# Side-chain variants of a minibinder against small nuclear ribonucleoprotein E

The target is small nuclear ribonucleoprotein E from Euteleostomi, a subunit of the Sm ring in spliceosomal particles. Its binding site spans a largely hydrophobic helix face, neighbouring strands, and loops that offer acidic side chains and exposed backbone. The binder is a helical protein of 92 residues. All structures and binding outcomes here are predictions, with no measurements behind them.

Target sequence: MAYRGQGQKVQKVMVQPINLIFRYLQNRSRIRVWLYEQVNMRTEGSIIGFDECMNLVLDDAEEIHSKTKSRKQLGRIMLKGDNITLLQSVSN

Starting binder and initial running best: SPLSKEVIAFAMNMVIAQILHYLKEAGSKKEKEVQKALNKLYKKYAKLIEAANGDEAKILKLLREFKKEAFDIAAKISKVPKVAKFKKILEN

This is the structural model for those sequences.
Amino acid sequence: MAYRGQGQKVQKVMVQPINLIFRYLQNRSRIRVWLYEQVNMRTEGSIIGFDECMNLVLDDAEEIHSKTKSRKQLGRIMLKGDNITLLQSVSN
Amino acid sequence: SPLSKEVIAFAMNMVIAQILHYLKEAGSKKEKEVQKALNKLYKKYAKLIEAANGDEAKILKLLREFKKEAFDIAAKISKVPKVAKFKKILEN
């Protein structure tokens, strides 16, 4: 259901989040995810599943520390949608 | 990769969608009131983020603050236990 704020742009963006995640899933895109509770790190992985709560399943996931840029392998993980601040597509 | 307006709007709309999903799941009678309040909060943070002028660290901080305030507002209006529980987690 679309919600109504001021201006049409808010409604269009509200519809787009689900479509963007679906497109990432179809393309097996590697995504970068910034978490709410862990501000000094982010997680990257190939999206292989998601649900209505925006919980994500990532494969070949890595933990990247923001300061050192060091990477830790996590394998297959699930990220709780409530703990996601931002996600974006990455290359490589 | 810079944080585009589309990626930022996606992040904020994801928070709103998550909250509305929890209200729908609970059968809350407060969905319209919460939606109106969240639309106003969205506009407030959209202006603050635009004023951050592409500063990634500031934008991420504002997105976390938006999420915290959005859940606080929803918890106060709706009294849905799942929203209240998550609000408490975000405060810590």
């Amino acid at each position: 259901m679309a919600y109504r704020g001021q201006g049409q742009k808010v409604q269009k963006v509200m519809v787009q989040p689900i479509n963007l995640i679906f497109r990432y899933l179809q393309n097996r895109s590697r995504i970068r995810v910034w978490l709410y509770e862990q501000v000094n790190m982010r997680t990257e992985g190939s999206i292989i599943g998601f649900d209505e709560c925006m919980n994500l399943v990532l494969d070949d996931a890595e933990e990247i520390h923001s300061k050192t840029k060091s990477r830790k392998q996590l394998g297959r993980i699930m990220l709780k949608g409530d703990n996601i601040t931002l996600l974006q597509s990455v290359s490589n | 990769s810079p944080l585009s307006k589309e990626v930022i709007a996606f992040a904020m709309n994801m928070v709103i969608a998550q909250i509305l999903h929890y209200l729908k799941e609970a059968g809350s009678k407060k969905e319209k009131e919460v939606q109106k309040a969240l639309n106003k909060l969205y506009k407030k943070y959209a202006k603050l983020i635009e004023a951050a002028n592409g500063d990634e660290a500031k934008i991420l901080k504002l997105l976390r603050e938006f999420k915290k305030e959005a859940f606080d507002i929803a918890a106060k209006i709706s009294k849905v236990p799942k929203v209240a529980k998550f609000k408490k987690i975000l405060e810590n």

## 1. R64Y

R64Y is predicted to diminish binding. In binder helix 3, R64 hydrogen-bonds to the backbone of target L35 and lies against target Y36 and V39. The mutant cannot be placed reliably, but tyrosine probably fails to reproduce arginine's flexible reach to that backbone.

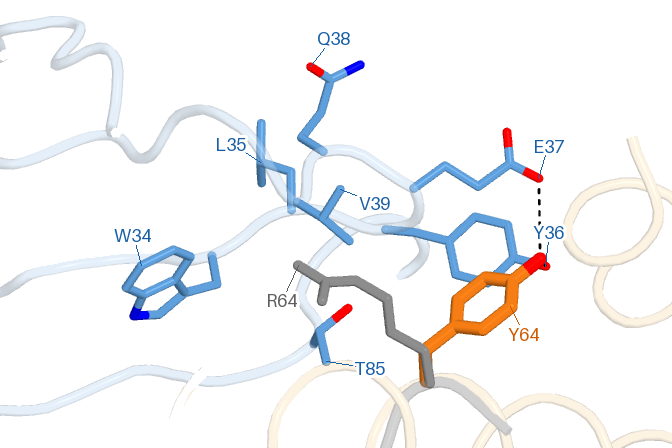
R64Y near target L35, Y36 and V39, with the old side chain gray, the new one orange and target residues blue. Only one of the repeated predictions is pictured each time, with dashes for its possible hydrogen bonds; the text counts only contacts that most of the models share.

## 2. Q18F

Q18F is predicted to diminish binding sharply. Q18, in binder helix 1, hydrogen-bonds to the backbone of target G81. Phenylalanine cannot make this bond and may crowd the loop, although its position is uncertain.

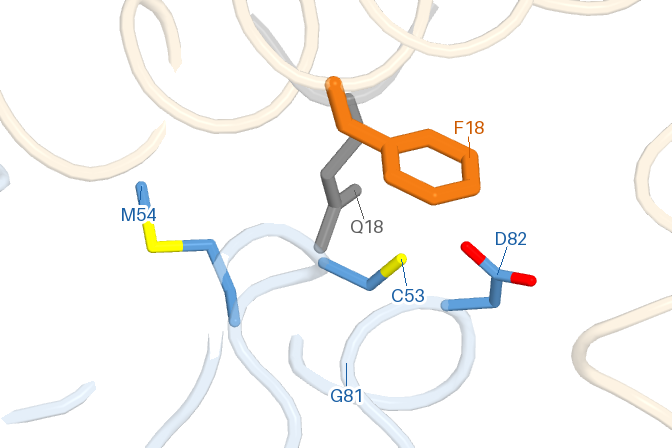
Q18F laid onto the earlier pose, near target C53, M54, G81 and D82.

## 3. R64L

With R64L, predicted binding diminishes, and no dependable complex emerges. Leucine is too short and nonpolar to replace arginine's bond to the target L35 backbone. Together with R64Y, this suggests that packing alone is insufficient here.

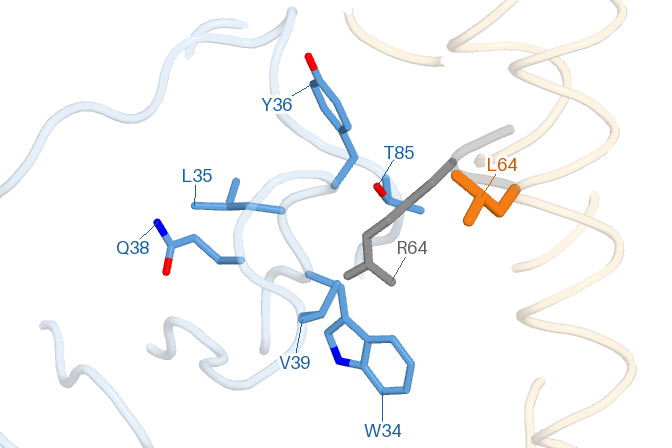
R64L beside target L35, Y36 and V39.

## 4. A11F

A11F is predicted to diminish binding greatly. The methyl group of A11, in binder helix 1, rests on target L86. The mutant's contacts are unresolved, but a phenyl ring plausibly overfills this space.

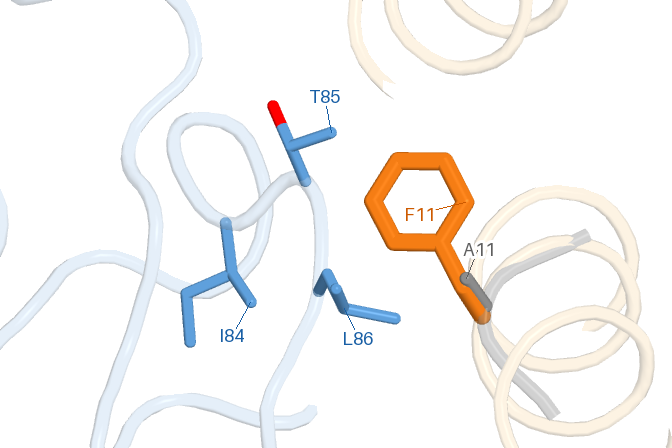
A11F laid onto the earlier pose, beside target I84, T85 and L86.

## 5. K43H

K43H leaves predicted binding about the same and is not kept. Neither side chain at this helix 2 position holds a steady target contact. Binder A17 loses its packing against target M14, apparently at little cost.

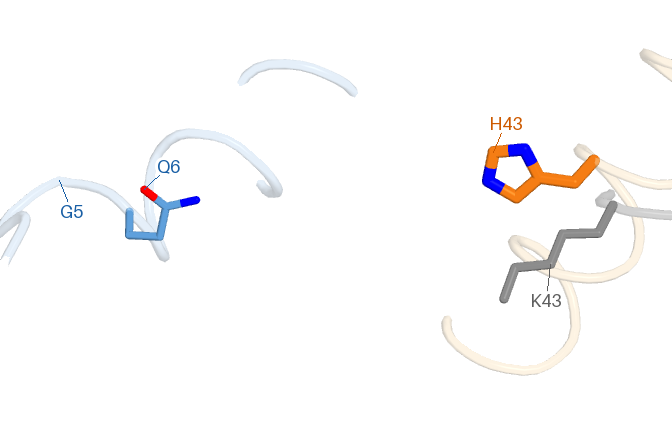
K43H with target G5 and Q6.

## 6. Y42Q

Predicted binding is essentially unchanged by Y42Q, which is also set aside. Neither tyrosine nor glutamine engages the target consistently from this part of binder helix 2, which probably explains the tolerance.

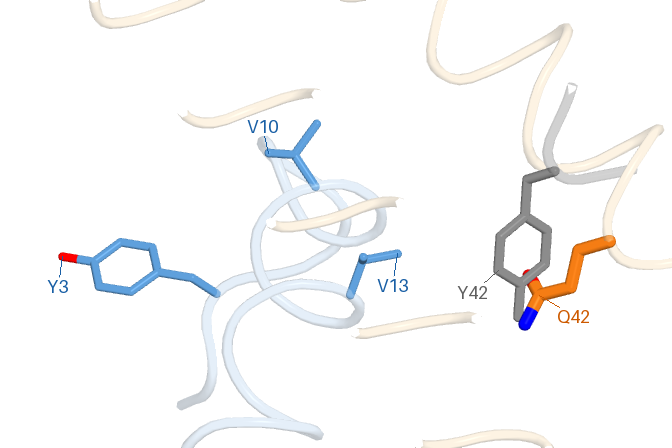
Y42Q with target Y3, V10 and V13.

## 7. Q18S

Q18S is predicted to diminish binding severely, leaving the binder's placement in doubt. Serine is polar, but probably too short to reach the target G81 backbone as glutamine does. Excess bulk therefore cannot be the only liability at this position.

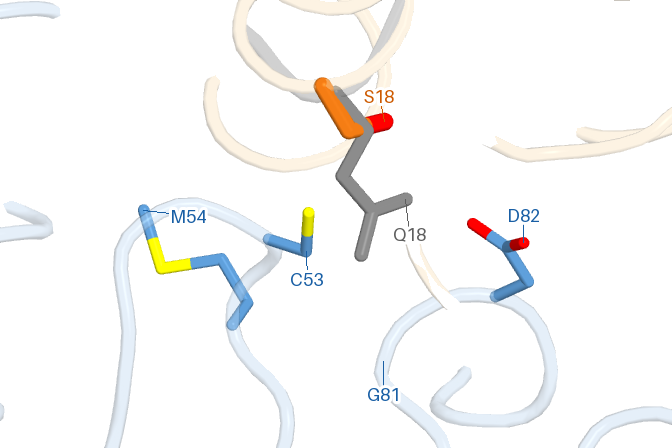
Q18S laid onto the earlier pose, near target C53, M54, G81 and D82.

## 8. M14I

M14I diminishes predicted binding. Binder M14 extends from helix 1 to target M54 and I84, whereas the mutant yields no trustworthy arrangement. Isoleucine remains hydrophobic, but its shorter, branched shape may fit this patch less well.

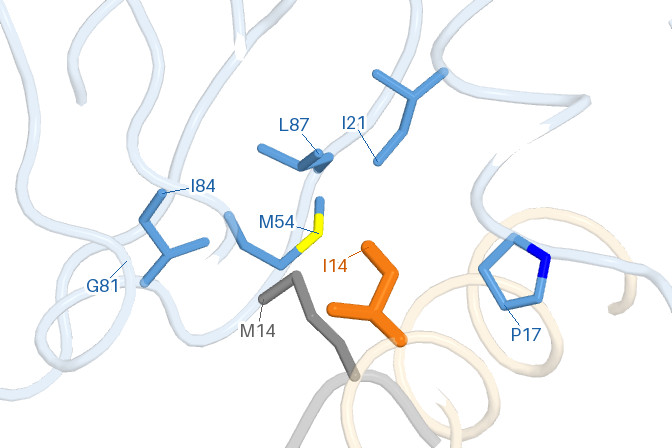
Binder edit M14I among target P17, M54, I84 and L87.

## 9. F10R

F10R is predicted to diminish binding strongly. From binder helix 1, F10 nestles among target P17, L20, I21 and L87, bridging helix and strand. Arginine's contacts cannot be assigned, but burying a charge in this nonpolar patch is likely costly.

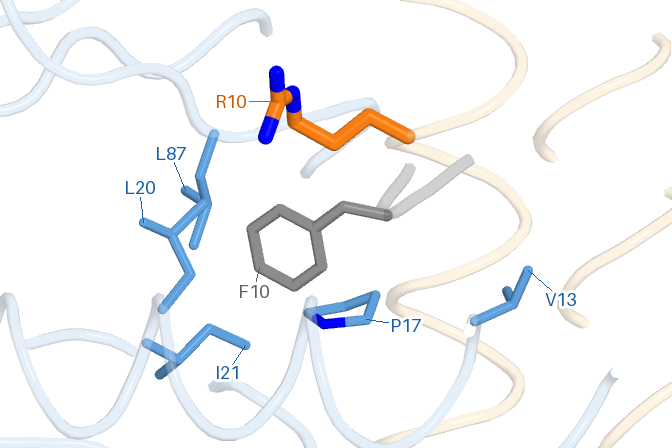
F10R facing target P17, L20, I21 and L87.

## 10. Q18M

Q18M greatly diminishes predicted binding and gives no reliable binding geometry. Methionine approximates glutamine's size but lacks the amide that bonds to target G81. All three replacements thus point to a need for both reach and hydrogen bonding.

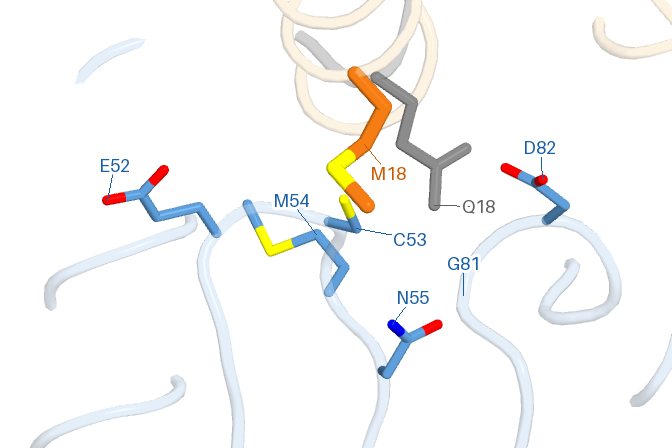
Q18M laid onto the earlier pose, near target C53, M54, G81 and D82.

## 11. M14H

M14H is predicted to diminish binding, so the starting binder remains the running best. The mutant's orientation is uncertain. Like isoleucine, the rigid and more polar histidine may be unable to mould itself to target M54 and I84 as methionine does.

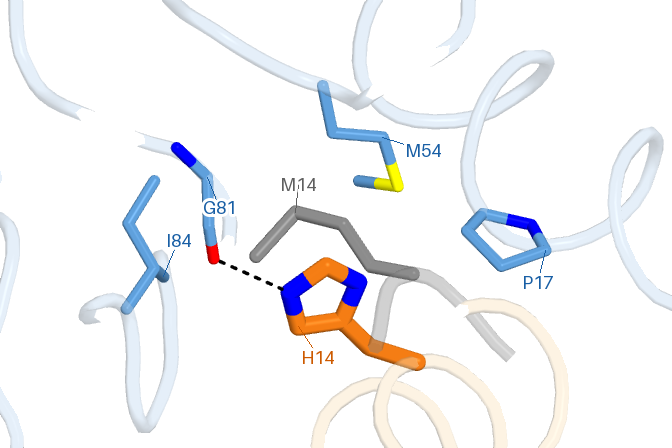
Binder edit M14H near target P17, M54, G81 and I84.

## 12. L3I+N13Y

L3I+N13Y is predicted to boost binding and becomes the running best. In the binder's N-terminal loop, I3 retains leucine's contact with target L86. In helix 1, N13 only grazes the target, whereas Y13 lies along target V13, M14 and V15 and hydrogen-bonds to the V13 backbone.

The binder also shifts: its L63 meets target T85 and L86, its A17 leaves target M14, and its Y22 loses a hydrogen bond to target D82. Tyrosine's broader surface may help, but neither edit is tested alone, so the gain belongs to the pair.

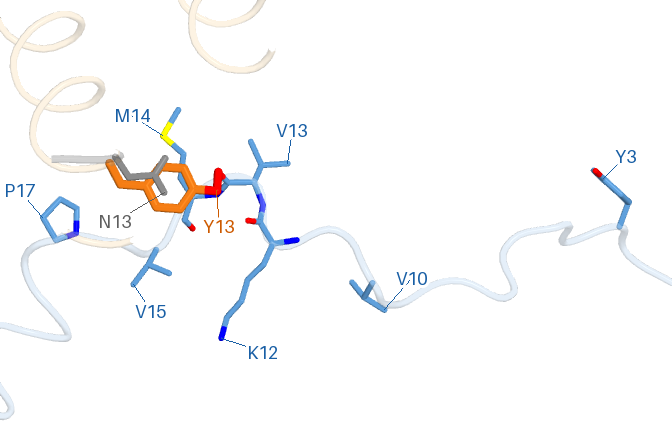
N13Y alongside target V13, M14, V15 and P17.

## 13. V7E

V7E is predicted to boost binding greatly and joins the running best. V7, in binder helix 1, contacts target L86 and Q88. E7 keeps the Q88 contact and hydrogen-bonds to target Y24 and the S89 backbone, suggesting that its carboxylate satisfies polar groups that valine cannot. The binder repositions, restoring its Y22 bond to target D82 while its K67 stops packing against that residue.

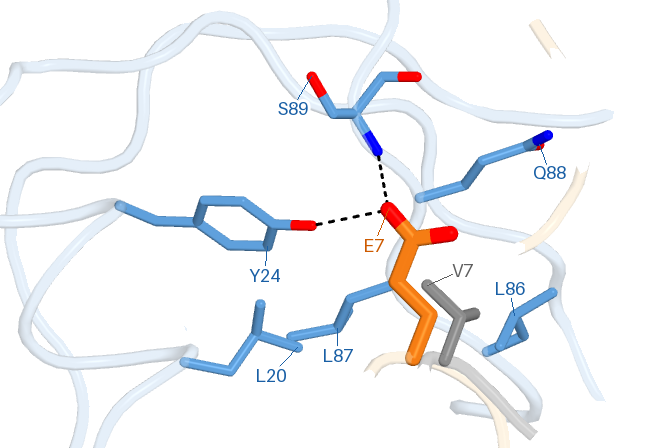
V7E near target Y24, L86, Q88 and S89.

## 14. K43F

K43F is predicted to diminish binding and is dropped. Binder K43 has no stable partner on the target, and F43 merely brushes target Q11. Binder I16 gains packing with target M14 and binder E56 bonds to target Q88, while binder Y22 loses its bond to target D82. These mixed changes do not clearly explain the result.

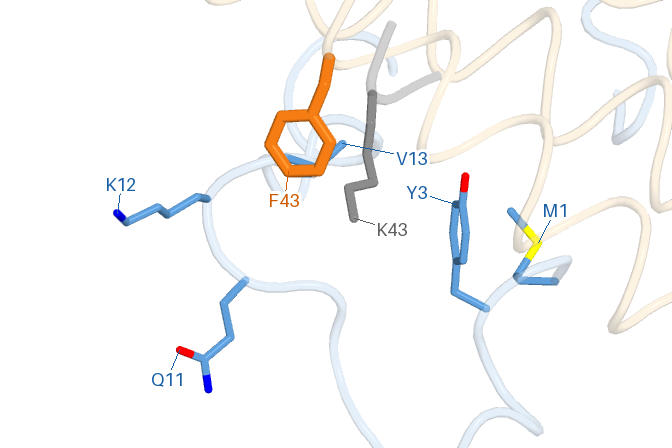
K43F with target Q11, K12 and V13.

## 15. F10I

Predicted binding diminishes with F10I, so phenylalanine stays. In the running best, F10 touches target P17, I18, L20, I21, M54 and L87, whereas I10 reaches only target Q16, P17 and L20. The binder moves, and its M14 picks up target P17 and L87, but losses include the bond from binder E7 to target Y24. As with arginine, the likely deficit is the broad nonpolar ring that fills this patch.

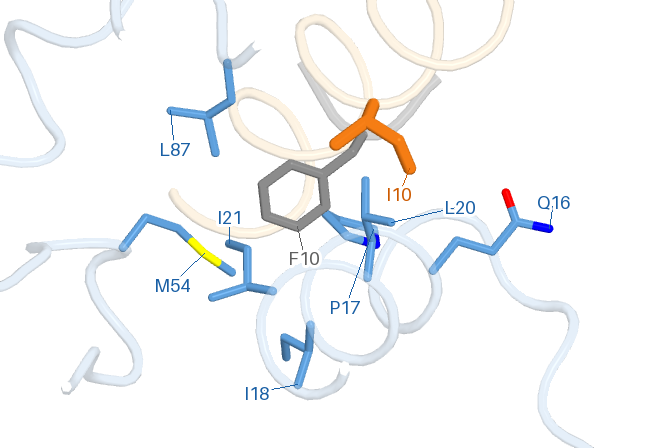
F10I among target P17, L20, I21, M54 and L87.

## 16. L90W

L90W has little effect on predicted binding and is not carried forward. Both side chains rest against target Y36 from binder helix 4, so the larger ring finds no new partner. Added packing of binder Q18 with target M54, and of binder K67 with target D82, brings no evident benefit.

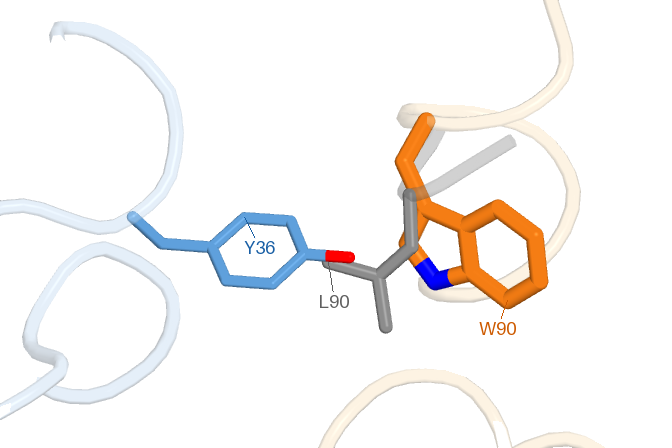
L90W beside target Y36.

## 17. I89R

I89R is predicted to boost binding and enters the running best. In binder helix 4, I89 only skims target E37, whereas R89 forms a salt bridge with target D82. Binder K67 and L90 also gain packing against D82, and L90 against target E37, while binder H21 leaves target C53. Charge pairing with the acidic loop plausibly drives the gain.

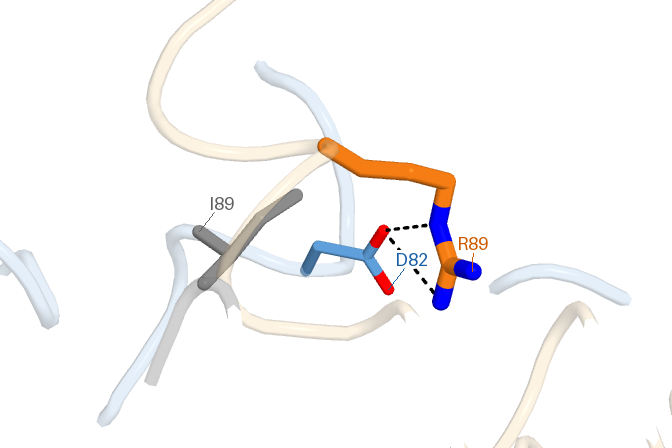
I89R and target D82, with the old binder laid onto the new pose.

## 18. K67E+K68Y

K67E+K68Y is predicted to diminish binding sharply, and the running best stands. In binder helix 3, K67 lies against target Y36 and D82 and hydrogen-bonds to the backbones of target G81, D82 and I84. E67 keeps only glancing contacts, and Y68 loses the faint touch of K68 on target Y36. Binder Q18 loses its hydrogen bond, by now to the target C53 backbone, as does binder Y22 to target D82.

Glutamate cannot donate to backbone carbonyls and may repel D82, making K67E a plausible cause, although the two edits are not tested separately.

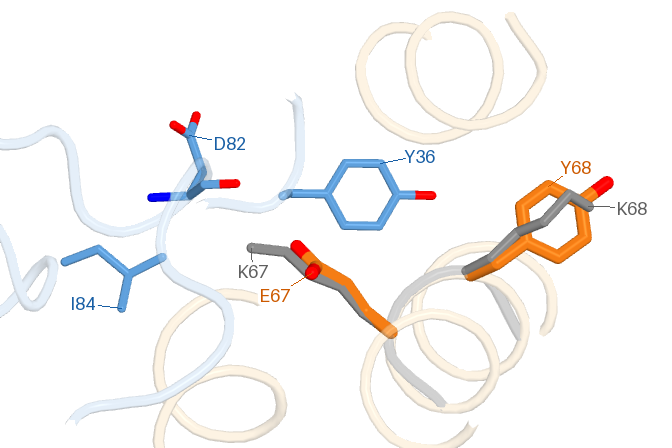
K67E+K68Y near target Y36, D82 and I84, with the old binder laid onto the new pose.

## The resulting design and the target's preferences

The overall best design carries L3I+V7E+N13Y+I89R. Its interface is modelled with confidence, and it is predicted to bind far better than the start.

Final sequence: SPISKEEIAFAMYMVIAQILHYLKEAGSKKEKEVQKALNKLYKKYAKLIEAANGDEAKILKLLREFKKEAFDIAAKISKVPKVAKFKKRLEN

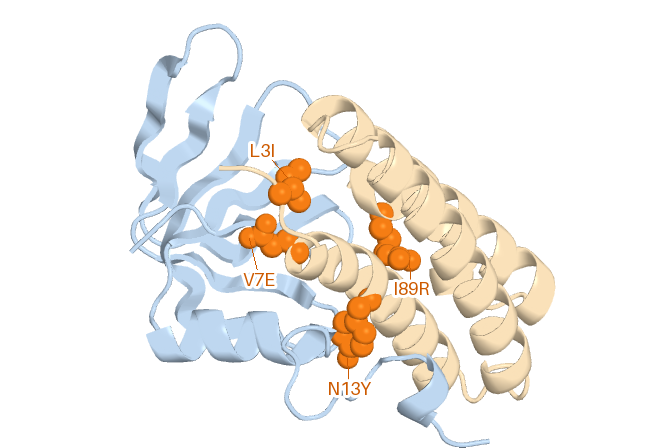
The final complex, with the target pale blue, the binder pale orange and side chains that differ from the start as orange spheres.

The predictions favor a closely fitted hydrophobic centre on binder helix 1: an aromatic ring at 10 between the target's helix and strand, a small residue at 11 against target L86, and flexible methionine at 14 against target M54 and I84. Binder L60 and L63 extend this packing along the strands. Binder I3 and Y13 are favored as a pair, with Y13 finally resting on target P17 and I18.

Around that centre, the predictions favor long polar side chains, many of which reach target backbone. These are binder E7 for target Y24 and S89, binder Q18 for target G81 or C53, binder R64 for target L35 and Y36, and positively charged binder K67 and R89 for the target D82 loop.

Changes at binder positions 42 and 43, or a larger ring at 90, offer no predicted gain. The changes to avoid are bulk at 11, charge or a smaller side chain at 10, branched or rigid replacements at 14, loss of the backbone-bonding groups at 18 and 64, and probably a negative charge at 67.